Designing a nanobody against methylglyoxal reductase

The target is methylglyoxal reductase (2,5-diketo-D-gluconic acid reductase B), with this sequence: MTIPAFGVGTFRLTGQVVIDSVRNALDVGYRAIDTAQIYNNEAEVGQAIAESGIDRDALFITTKIWVDNYAKDKLIPSLQESLKKLRTDYVDLTLIHWPAPGNGVGVDEFMTALAEAKAQGLSRQIGISNFPIAETQAAMAAVGKDQIATNQIELSPYLQSPKLVSFLKQQNIAITSYMTLAYGKILKDKVINAIAQRHQATPAQVALAWALQSGFSVIPSSTKRENLASNLLAQQLTLTQADMAEIAGLDRGGREVSPDGLAARWDD

The starting binder is a nanobody (VHH) of 112 residues: EVQLVESGGGLVQAGGSLRLSCVASGITIENDITAWYRQPPGNERDWVATIWYNYTMYADSVKGRFTVSRDNAKNTLYLQMNSLEPEDTATYYCWDNNEKIWGQGTLVTVSS

A model of the two together, with the target as the first chain:
């Protein structure tokens, strides 16, 4: 029941591009795949999985409920549609994608509907994404903290969110990092590159290793097979205590994703 | 280079309508989170509407009166503003979340 430490993300990838990306990721050894209803790519992800010939029970598939499907009578049917697109009877993890505070559906309602989807066997685990502390507490109150497998949040060397991360660790809620490379900005950072040079590694590997050593799962994406393979090798990189301290100094509140209408107020 | 250019602002009487456009160049906005914001005179910039893929969201103050849309062939974001009120007077900006860029703004003045 553990969240895999390393998966492939599919945000912004559609059509043949995402088919090729998922195929390449599986070929080089990824076994966890992250998608969402809003990405308009679940069918293509399902196609790539089916064509791989890998047993379903060897894969960890995550999808996310989009905000217009949060109502009690919409959530489970929407997940059933996701399962058809993904060509499977279940996913390993289903997340509430955003708090969406103006949406008109409260946390109690959508978390309870999500827990019912788990009880029906449509999803083996459930969790949240983009939930600050107060919204996480509301989700915990609705279904119990032991039911929340992870909070998937933006985390990078430029956005380390110490208040939220500390809270989640205290509650024993797993943390999944998205946008770990900050849209590639990390690749140009002087401190990250200096660490990479000392380890004969890439800047991407350093940032991913930092996230892994911080206790986060990661879901990097790439359209290039060589980058998918190179990113996976970050698991073999061990940063020193001094390296981690240098990276801690890069935190600057550099949030890349916080769309109004979807995001709640951040603690950090 | 990468830029967003708003147009369509102007002076309009209360109850009237305007359609704002935001043309993107140097990027394709089809799958991006894109939005309209407005800055009333002497005030902070306020969110108006967001479009992401086919999903749209609106601030409470504009629901039912404003419509955000996107024409992918023209790489253009639109804001149709109906039933305008003097409180809608502001400089309107488009925003692309992926590139973290703003347009230059277009002024809308609603007279009573």
């Amino acid at each position: 029941m553990t969240i895999p430490a390393f998966g492939v993300g599919t945000f912004r990838l559609t059509g043949q591009v995402v088919i090729d990306s998922v195929r390449n990721a599986l070929d080089v050894g990824y076994r966890a795949i992250d998608t969402a209803q809003i990405y308009n790519n679940e069918a293509e992800v399902g196609q790539a999985i089916a064509e791989s010939g890998i047993d379903r029970d060897a894969l960890f598939i995550t999808t996310k409920i989009w905000v217009d499907n949060y109502a009690k009578d919409k959530l489970i049917p929407s997940l059933q549609e996701s399962l058809k697109k993904l060509r499977t009877d279940y996913v390993d993890l289903t997340l509430i994608h955003w708090p969406a505070p103006g949406n008109g559906v409260g946390v109690d309602e959508f978390m309870t509907a999500l827990a019912e989807a788990k009880a029906q066997g449509l999803s083996r685990q459930i969790g949240i994404s983009n939930f600050p502390i107060a919204e996480t507490q509301a989700a915990m109150a609705a279904v119990g903290k032991d039911q929340i497998a992870t909070n998937q949040i933006e985390l990078s060397p430029y956005l380390q969110s110490p208040k939220l991360v500390s809270f989640l660790k205290q509650q024993n809620i797993a943390i999944t990092s998205y946008m770990t490379l900050a849209y590639g900005k990390i690749l140009k950072d002087k401190v990250i590159n200096a660490i990479a040079q000392r380890h004969q590694a890439t800047p991407a590997q350093v940032a991913l290793a930092w996230a892994l050593q911080s206790g986060f799962s990661v879901i990097p994406s790439s359209t290039k097979r060589e980058n998918l393979a190179s990113n996976l090798l970050a698991q073999q990189l061990t940063l020193t205590q001094a390296d981690m301290a240098e990276i801690a100094g890069l935190d600057r509140g550099g949030r890349e994703v916080s769309p109004d209408g979807l995001a709640a107020r951040w603690d950090d | 280079e990468v830029q967003l250019v708003e147009s369509g602002g102007g002076l309009v009487q209360a109850g009237g309508s305007l359609r704002l456009s935001c043309v993107a160049s140097g990027i394709t906005i089809e799958n991006d989170i894109t939005a309209w914001y407005r800055q009333p005179p002497g005030n902070e910039r306020d969110w108006v509407a967001t479009i992401w893929y086919n999903y749209t969201m609106y601030a409470d103050s504009v629901k039912g009166r404003f419509t955000v849309s996107r024409d992918n062939a023209k790489n253009t974001l639109y804001l149709q503003m109906n039933s305008l009120e003097p409180e809608d007077t502001a400089t309107y900006y488009c925003w692309d979340n992926n590139e973290k860029i703003w347009g230059q703004g277009t002024l809308v003045t609603v007279s009573s």

Residues are numbered sequentially along each chain, without an antibody numbering scheme. The site on the target consists mostly of loops, including Phe11, Arg12 and Thr14, Trp66 to Asp68, Met179, Tyr183 and the stretch from Arg255 to Leu262, along with the helical residues Ile38 and Tyr39. The nanobody meets it with all three CDR loops and with framework residues Tyr37 and Trp47.

All structures and outcomes here are predictions from a model, and none has been checked by experiment. Each mutant is made from, and compared with, the best design so far, called the template.

1. Tyr55Leu replaces a CDR2 tyrosine that rests against target Trp66, Val67 and Asp68. The mutant is predicted to bind more weakly and is set aside. The model cannot place it on the target with confidence, so its contacts are unknown. Leucine is hydrophobic but lacks a broad, flat face, which may be what this patch requires.

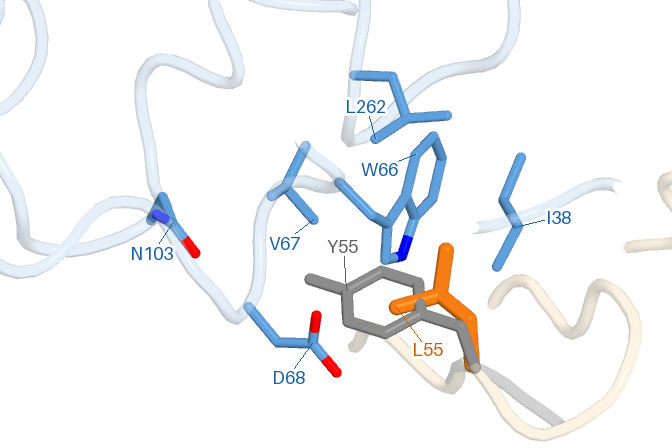
Tyr55Leu is overlaid on the template's pose near target Trp66, Val67 and Asp68, with the old side chain gray, the new one orange and target residues blue. These views use one predicted model apiece and draw its polar contacts as dashes; a bond that most other predictions lack is treated as absent in the text.

2. Tyr53Gly removes a CDR2 ring that lies against target Ile38 and Tyr39. The result is a predicted loss, and the template keeps Tyr53. Again no reliable binding geometry emerges. Glycine offers no side chain to cover those residues and also loosens the backbone, and either effect could be responsible.

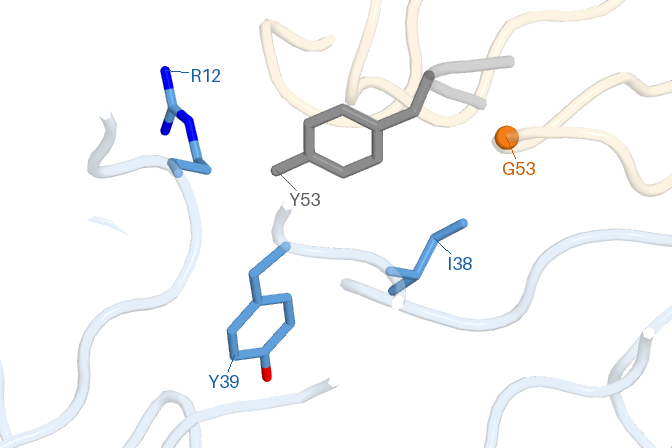
Tyr53Gly is shown with target Arg12, Ile38 and Tyr39.

3. Tyr53Trp puts a larger ring in place of the same tyrosine, the neighbor of target Ile38 and Tyr39. Predicted binding is about the same, so the template stands. The tryptophan keeps target Tyr39 but exchanges Ile38 for Arg12. A second aromatic residue seems able to do the job, although its extra size brings no net benefit.

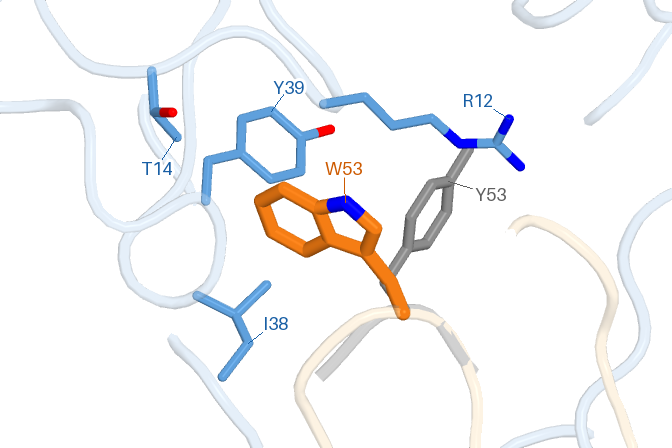
Tyr53Trp is shown near target Arg12, Ile38 and Tyr39, with the earlier binder overlaid on the new pose.

4. Tyr55Trp enlarges the CDR2 residue that touches target Trp66, Val67 and Asp68. This mutant is predicted to bind more tightly and becomes the template. Trp55 retains target Trp66 and Val67, gives up Asp68 and reaches Leu262, which binder Met57 stops touching. The indole probably suits this more uniformly nonpolar set of neighbors. Taken with the leucine result, this suggests that aromatic surface matters here beyond hydrophobicity alone.

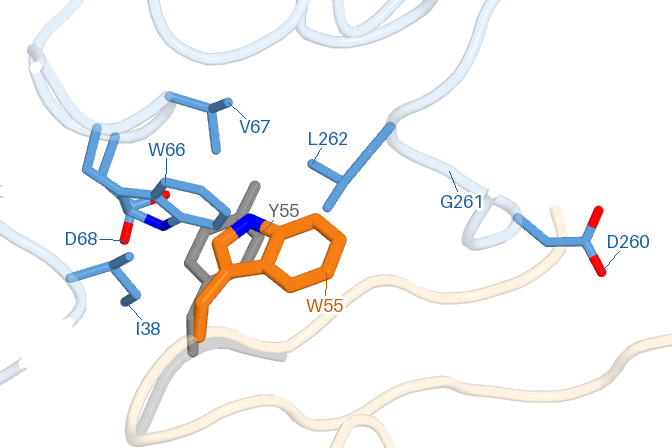
Tyr55Trp is shown among target Trp66, Val67, Asp68 and Leu262.

5. Asn98Phe changes a CDR3 asparagine that sits against target Tyr183 and hydrogen bonds to it. The substitution gives a predicted gain and is carried forward. Phe98 cannot make that bond, but it nestles among target Phe11, Met179, Tyr183 and Val257. Elsewhere, binder Trp52 picks up target Trp98 and binder Tyr53 picks up target Phe11, while binder Lys100 loses its packing against target Glu256. Filling a hydrophobic pocket is likely worth more than the hydrogen bond, especially as a polar group must shed water to bind.

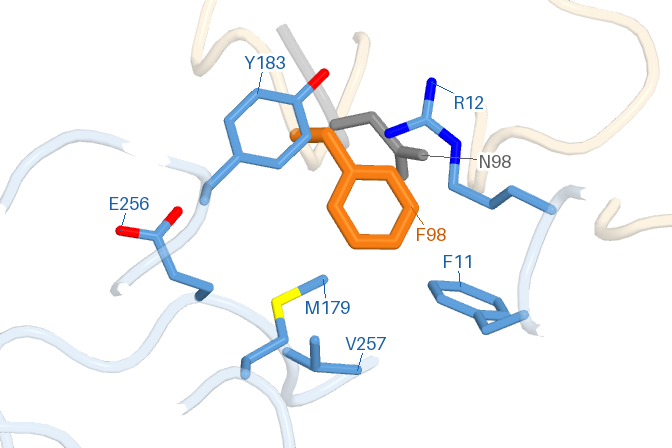
Asn98Phe is shown with target Phe11, Met179, Tyr183 and Val257.

6. Asn31Leu alters a CDR1 residue that only grazes target Arg12 and Thr14. There is no appreciable change in predicted binding, and the substitution is not adopted. Leu31 leans on target Arg12 and forms a backbone hydrogen bond with it. These contacts may lie too near the edge of the interface to matter much.

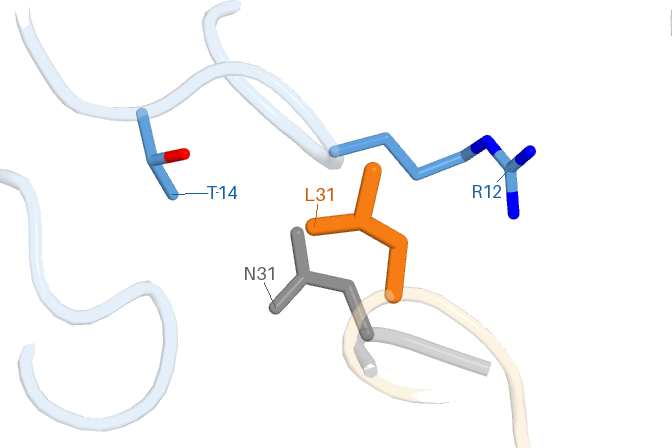
Asn31Leu is shown beside target Arg12 and Thr14.

7. Asn97His replaces a CDR3 asparagine that hydrogen bonds to the backbone of target Glu256. The prediction is essentially level with the template, which keeps Asn97. Histidine preserves that bond, adds one to the backbone of target Ser258, and packs against Ser258 and Pro259. Binder Lys100 regains its packing on target Glu256. However, binder Trp52 trades target Trp98 and Leu262 for Ile38, and binder Tyr53 leaves target Phe11. What CDR3 gains may be offset in CDR2.

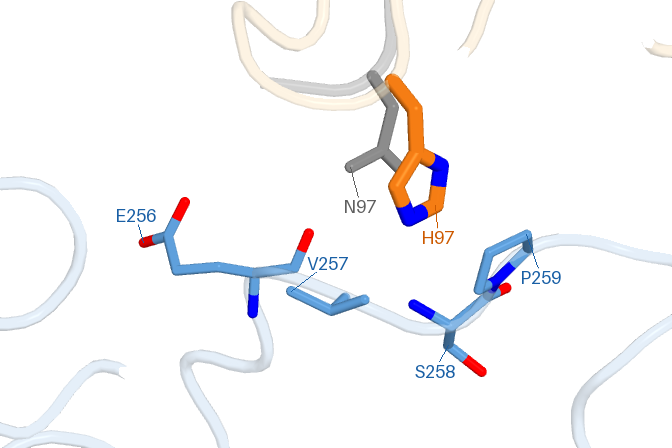
Asn97His is shown along the target loop from Glu256 to Pro259.

8. Tyr53Asp introduces a negative charge in CDR2, where the tyrosine now contacts target Phe11, Ile38 and Tyr39 and hydrogen bonds to the backbone of Arg12. The mutant is predicted to bind more weakly, so Tyr53 stays. Aspartate only brushes target Ile38 and Asn40. New contacts elsewhere, including a hydrogen bond from binder Thr50 to the backbone of target Asp260, do not compensate. Since glycine also loses ground while tryptophan holds it, the likely common cause is removal of a large ring from a largely nonpolar surface.

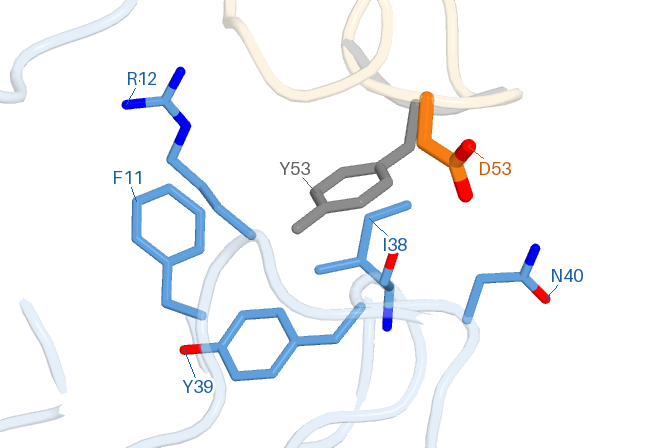
Tyr53Asp is shown with target Phe11, Arg12, Ile38, Tyr39 and Asn40.

9. Asn31Asp places a negative charge on the CDR1 residue that lightly touches target Arg12 and Thr14. Predicted binding hardly moves, and the template is unchanged. Asp31 packs against target Arg12 and forms a salt bridge with it. Binder Lys100 again packs on target Glu256, but binder Trp52 loses target Trp98 and binder Tyr53 loses target Phe11. Salt bridges exposed to water often contribute little, which may be the case here.

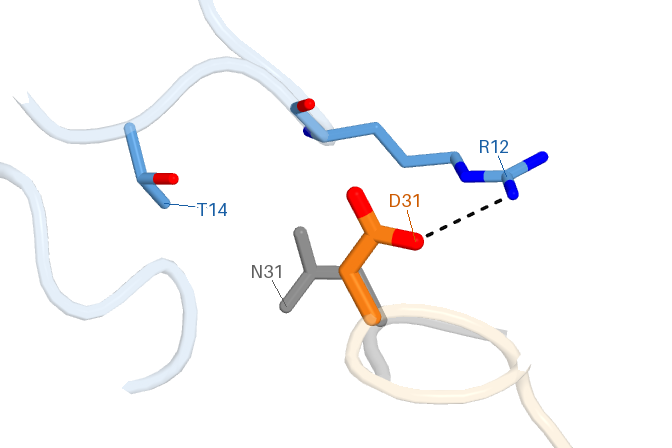
Asn31Asp is shown next to target Arg12 and Thr14.

10. Met57Gly deletes a CDR2 side chain that rests on target Gly261. The outcome is a large predicted gain, and this mutant becomes the template. Gly57 itself makes no persistent contact with the target. Instead, binder Trp55 extends its packing to target Gly261, and binder Thr50 hydrogen bonds to the backbone of target Asp260. The methionine may have been keeping this target loop from settling against its neighbors, or glycine may permit a more suitable backbone shape. The Thr50 bond is unlikely to be the whole explanation, because it also appears in the Tyr53Asp mutant.

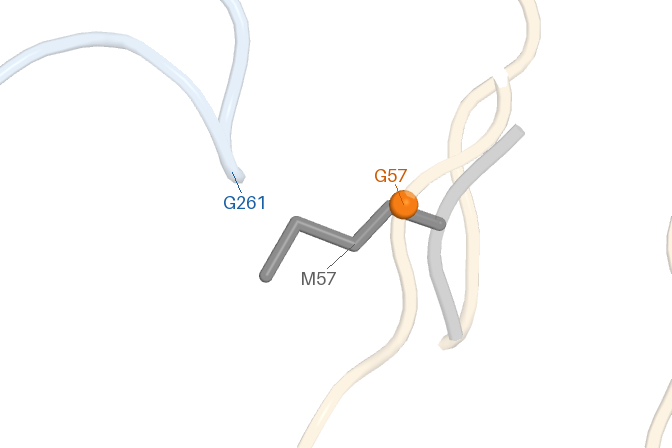
Met57Gly is shown opposite target Gly261.

11. Asn31Leu is now made in the template carrying Gly57, where the asparagine has only a glancing contact with target Arg12. The effect on predicted binding is again negligible, and Asn31 remains. As before, leucine packs against target Arg12 and makes a backbone hydrogen bond with it. The change in CDR2 does not appear to have made this position more sensitive.

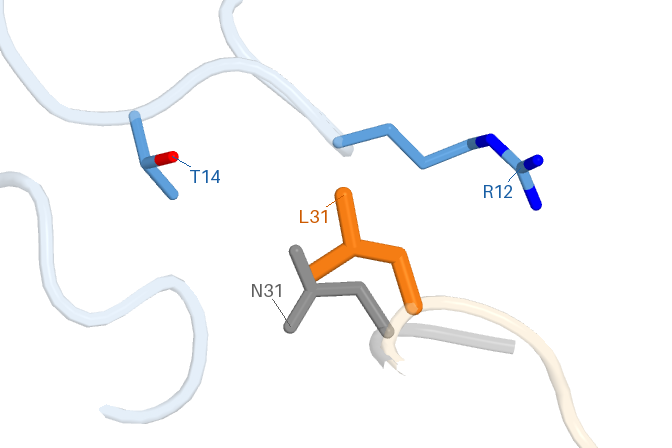
Asn31Leu, in the Gly57 background, is shown with target Arg12 and Thr14.

12. Asn31Leu and Trp52Leu are made together. In CDR1, Asn31 skims target Arg12, while in CDR2, Trp52 contacts target Phe11, Trp66, Trp98, Pro259 and Leu262. The double mutant is predicted to bind more tightly, and both substitutions enter the template. Leu31 rests on target Arg12, whereas Leu52 only lightly touches target Ile38, Trp66, Pro259 and Leu262. Asn31Leu alone is neutral on the same template, which points to Trp52Leu, either by itself or in combination with Leu31. The contacts do not explain the gain, since packing is lost. One possibility is that the tryptophan crowds the interface.

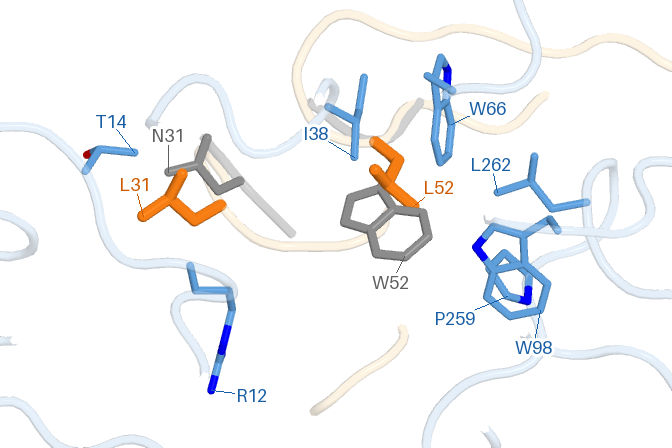
Asn31Leu and Trp52Leu are shown with target Arg12, Trp66, Trp98, Pro259 and Leu262.

13. Leu31Tyr puts an aromatic ring in CDR1, where leucine lies against target Arg12. The mutant and the template are predicted to bind about equally well, so Leu31 is retained. Tyrosine keeps the contact with target Arg12 and also reaches Thr14. The added surface is probably too peripheral to contribute.

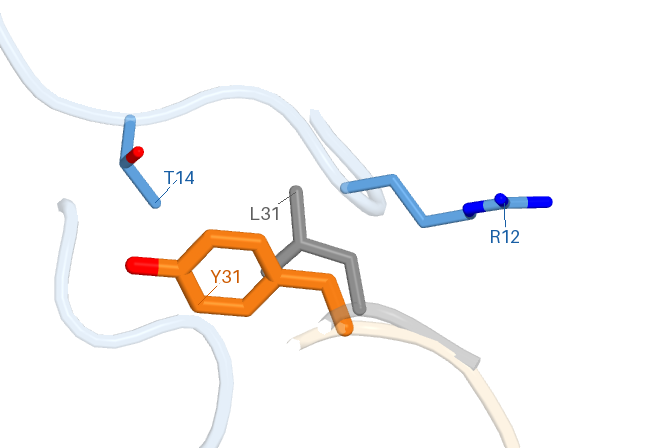
Leu31Tyr is shown alongside target Arg12 and Thr14.

14. Leu31His offers a smaller, polar ring in place of the leucine touching target Arg12. Predicted binding is much the same, and the template stays as it is. Histidine packs on target Arg12 just as leucine does. With amide, acidic, aliphatic and aromatic residues all giving similar results, position 31 seems largely indifferent to side-chain chemistry.

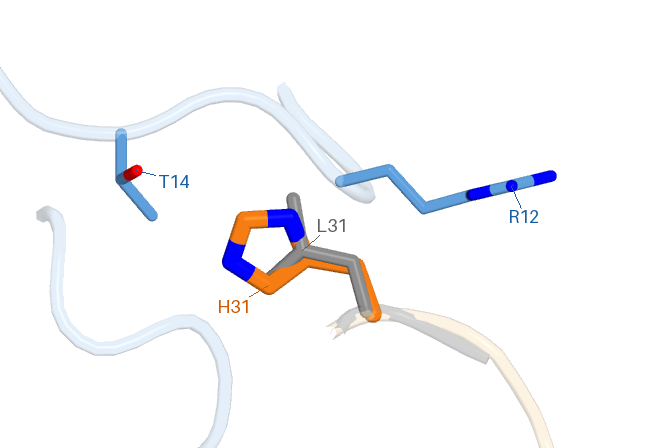
Leu31His is shown with target Arg12 and Thr14.

The best design overall is the template from mutant 12, carrying Asn31Leu, Trp52Leu, Tyr55Trp, Met57Gly and Asn98Phe. It shows a large predicted gain over the starting nanobody, and its interface is modelled with confidence.

Its sequence is: EVQLVESGGGLVQAGGSLRLSCVASGITIELDITAWYRQPPGNERDWVATILYNWTGYADSVKGRFTVSRDNAKNTLYLQMNSLEPEDTATYYCWDNFEKIWGQGTLVTVSS

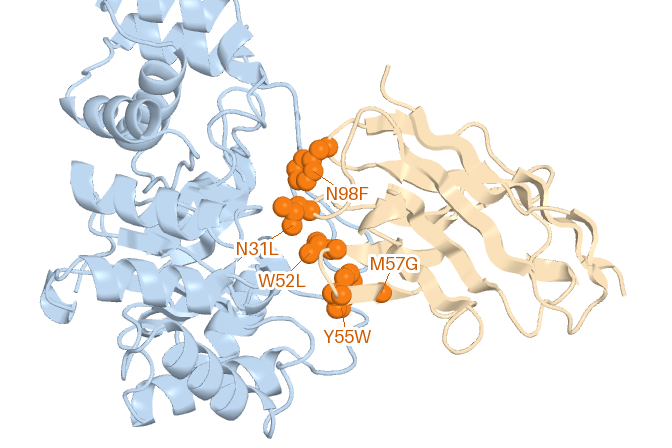
The final complex is shown with the target in pale blue, the binder in pale orange and the side chains that differ from the start as orange spheres.

For this target, the predictions favor aromatic side chains at three binder positions. Phenylalanine at 98 fills the pocket formed by target Phe11, Met179, Tyr183 and Val257, and also touches Arg12. Tryptophan at 55 covers target Trp66, Val67, Gly261 and Leu262. Tyrosine at 53 lies on target Phe11, Ile38 and Tyr39, and tryptophan is a comparable alternative there.

The favored design also holds the target loop from Glu256 to Gly261. Binder Asn97 and Lys100 hydrogen bond to the backbone of target Glu256, and binder Tyr37 and Thr50 to target Asp260. Binder Ile33 packs against target Pro259, and binder Trp47 against target Asp260 and Gly261. Of these positions only 97 is varied, and it accepts histidine, so the importance of the others is inferred from their contacts alone.

Elsewhere in the binder, the predictions favor less bulk: glycine over methionine at 57 and, at least alongside Leu31, leucine over tryptophan at 52. They argue against glycine or aspartate at 53 and leucine at 55, and they offer little reward for adding contacts between position 31 and target Arg12.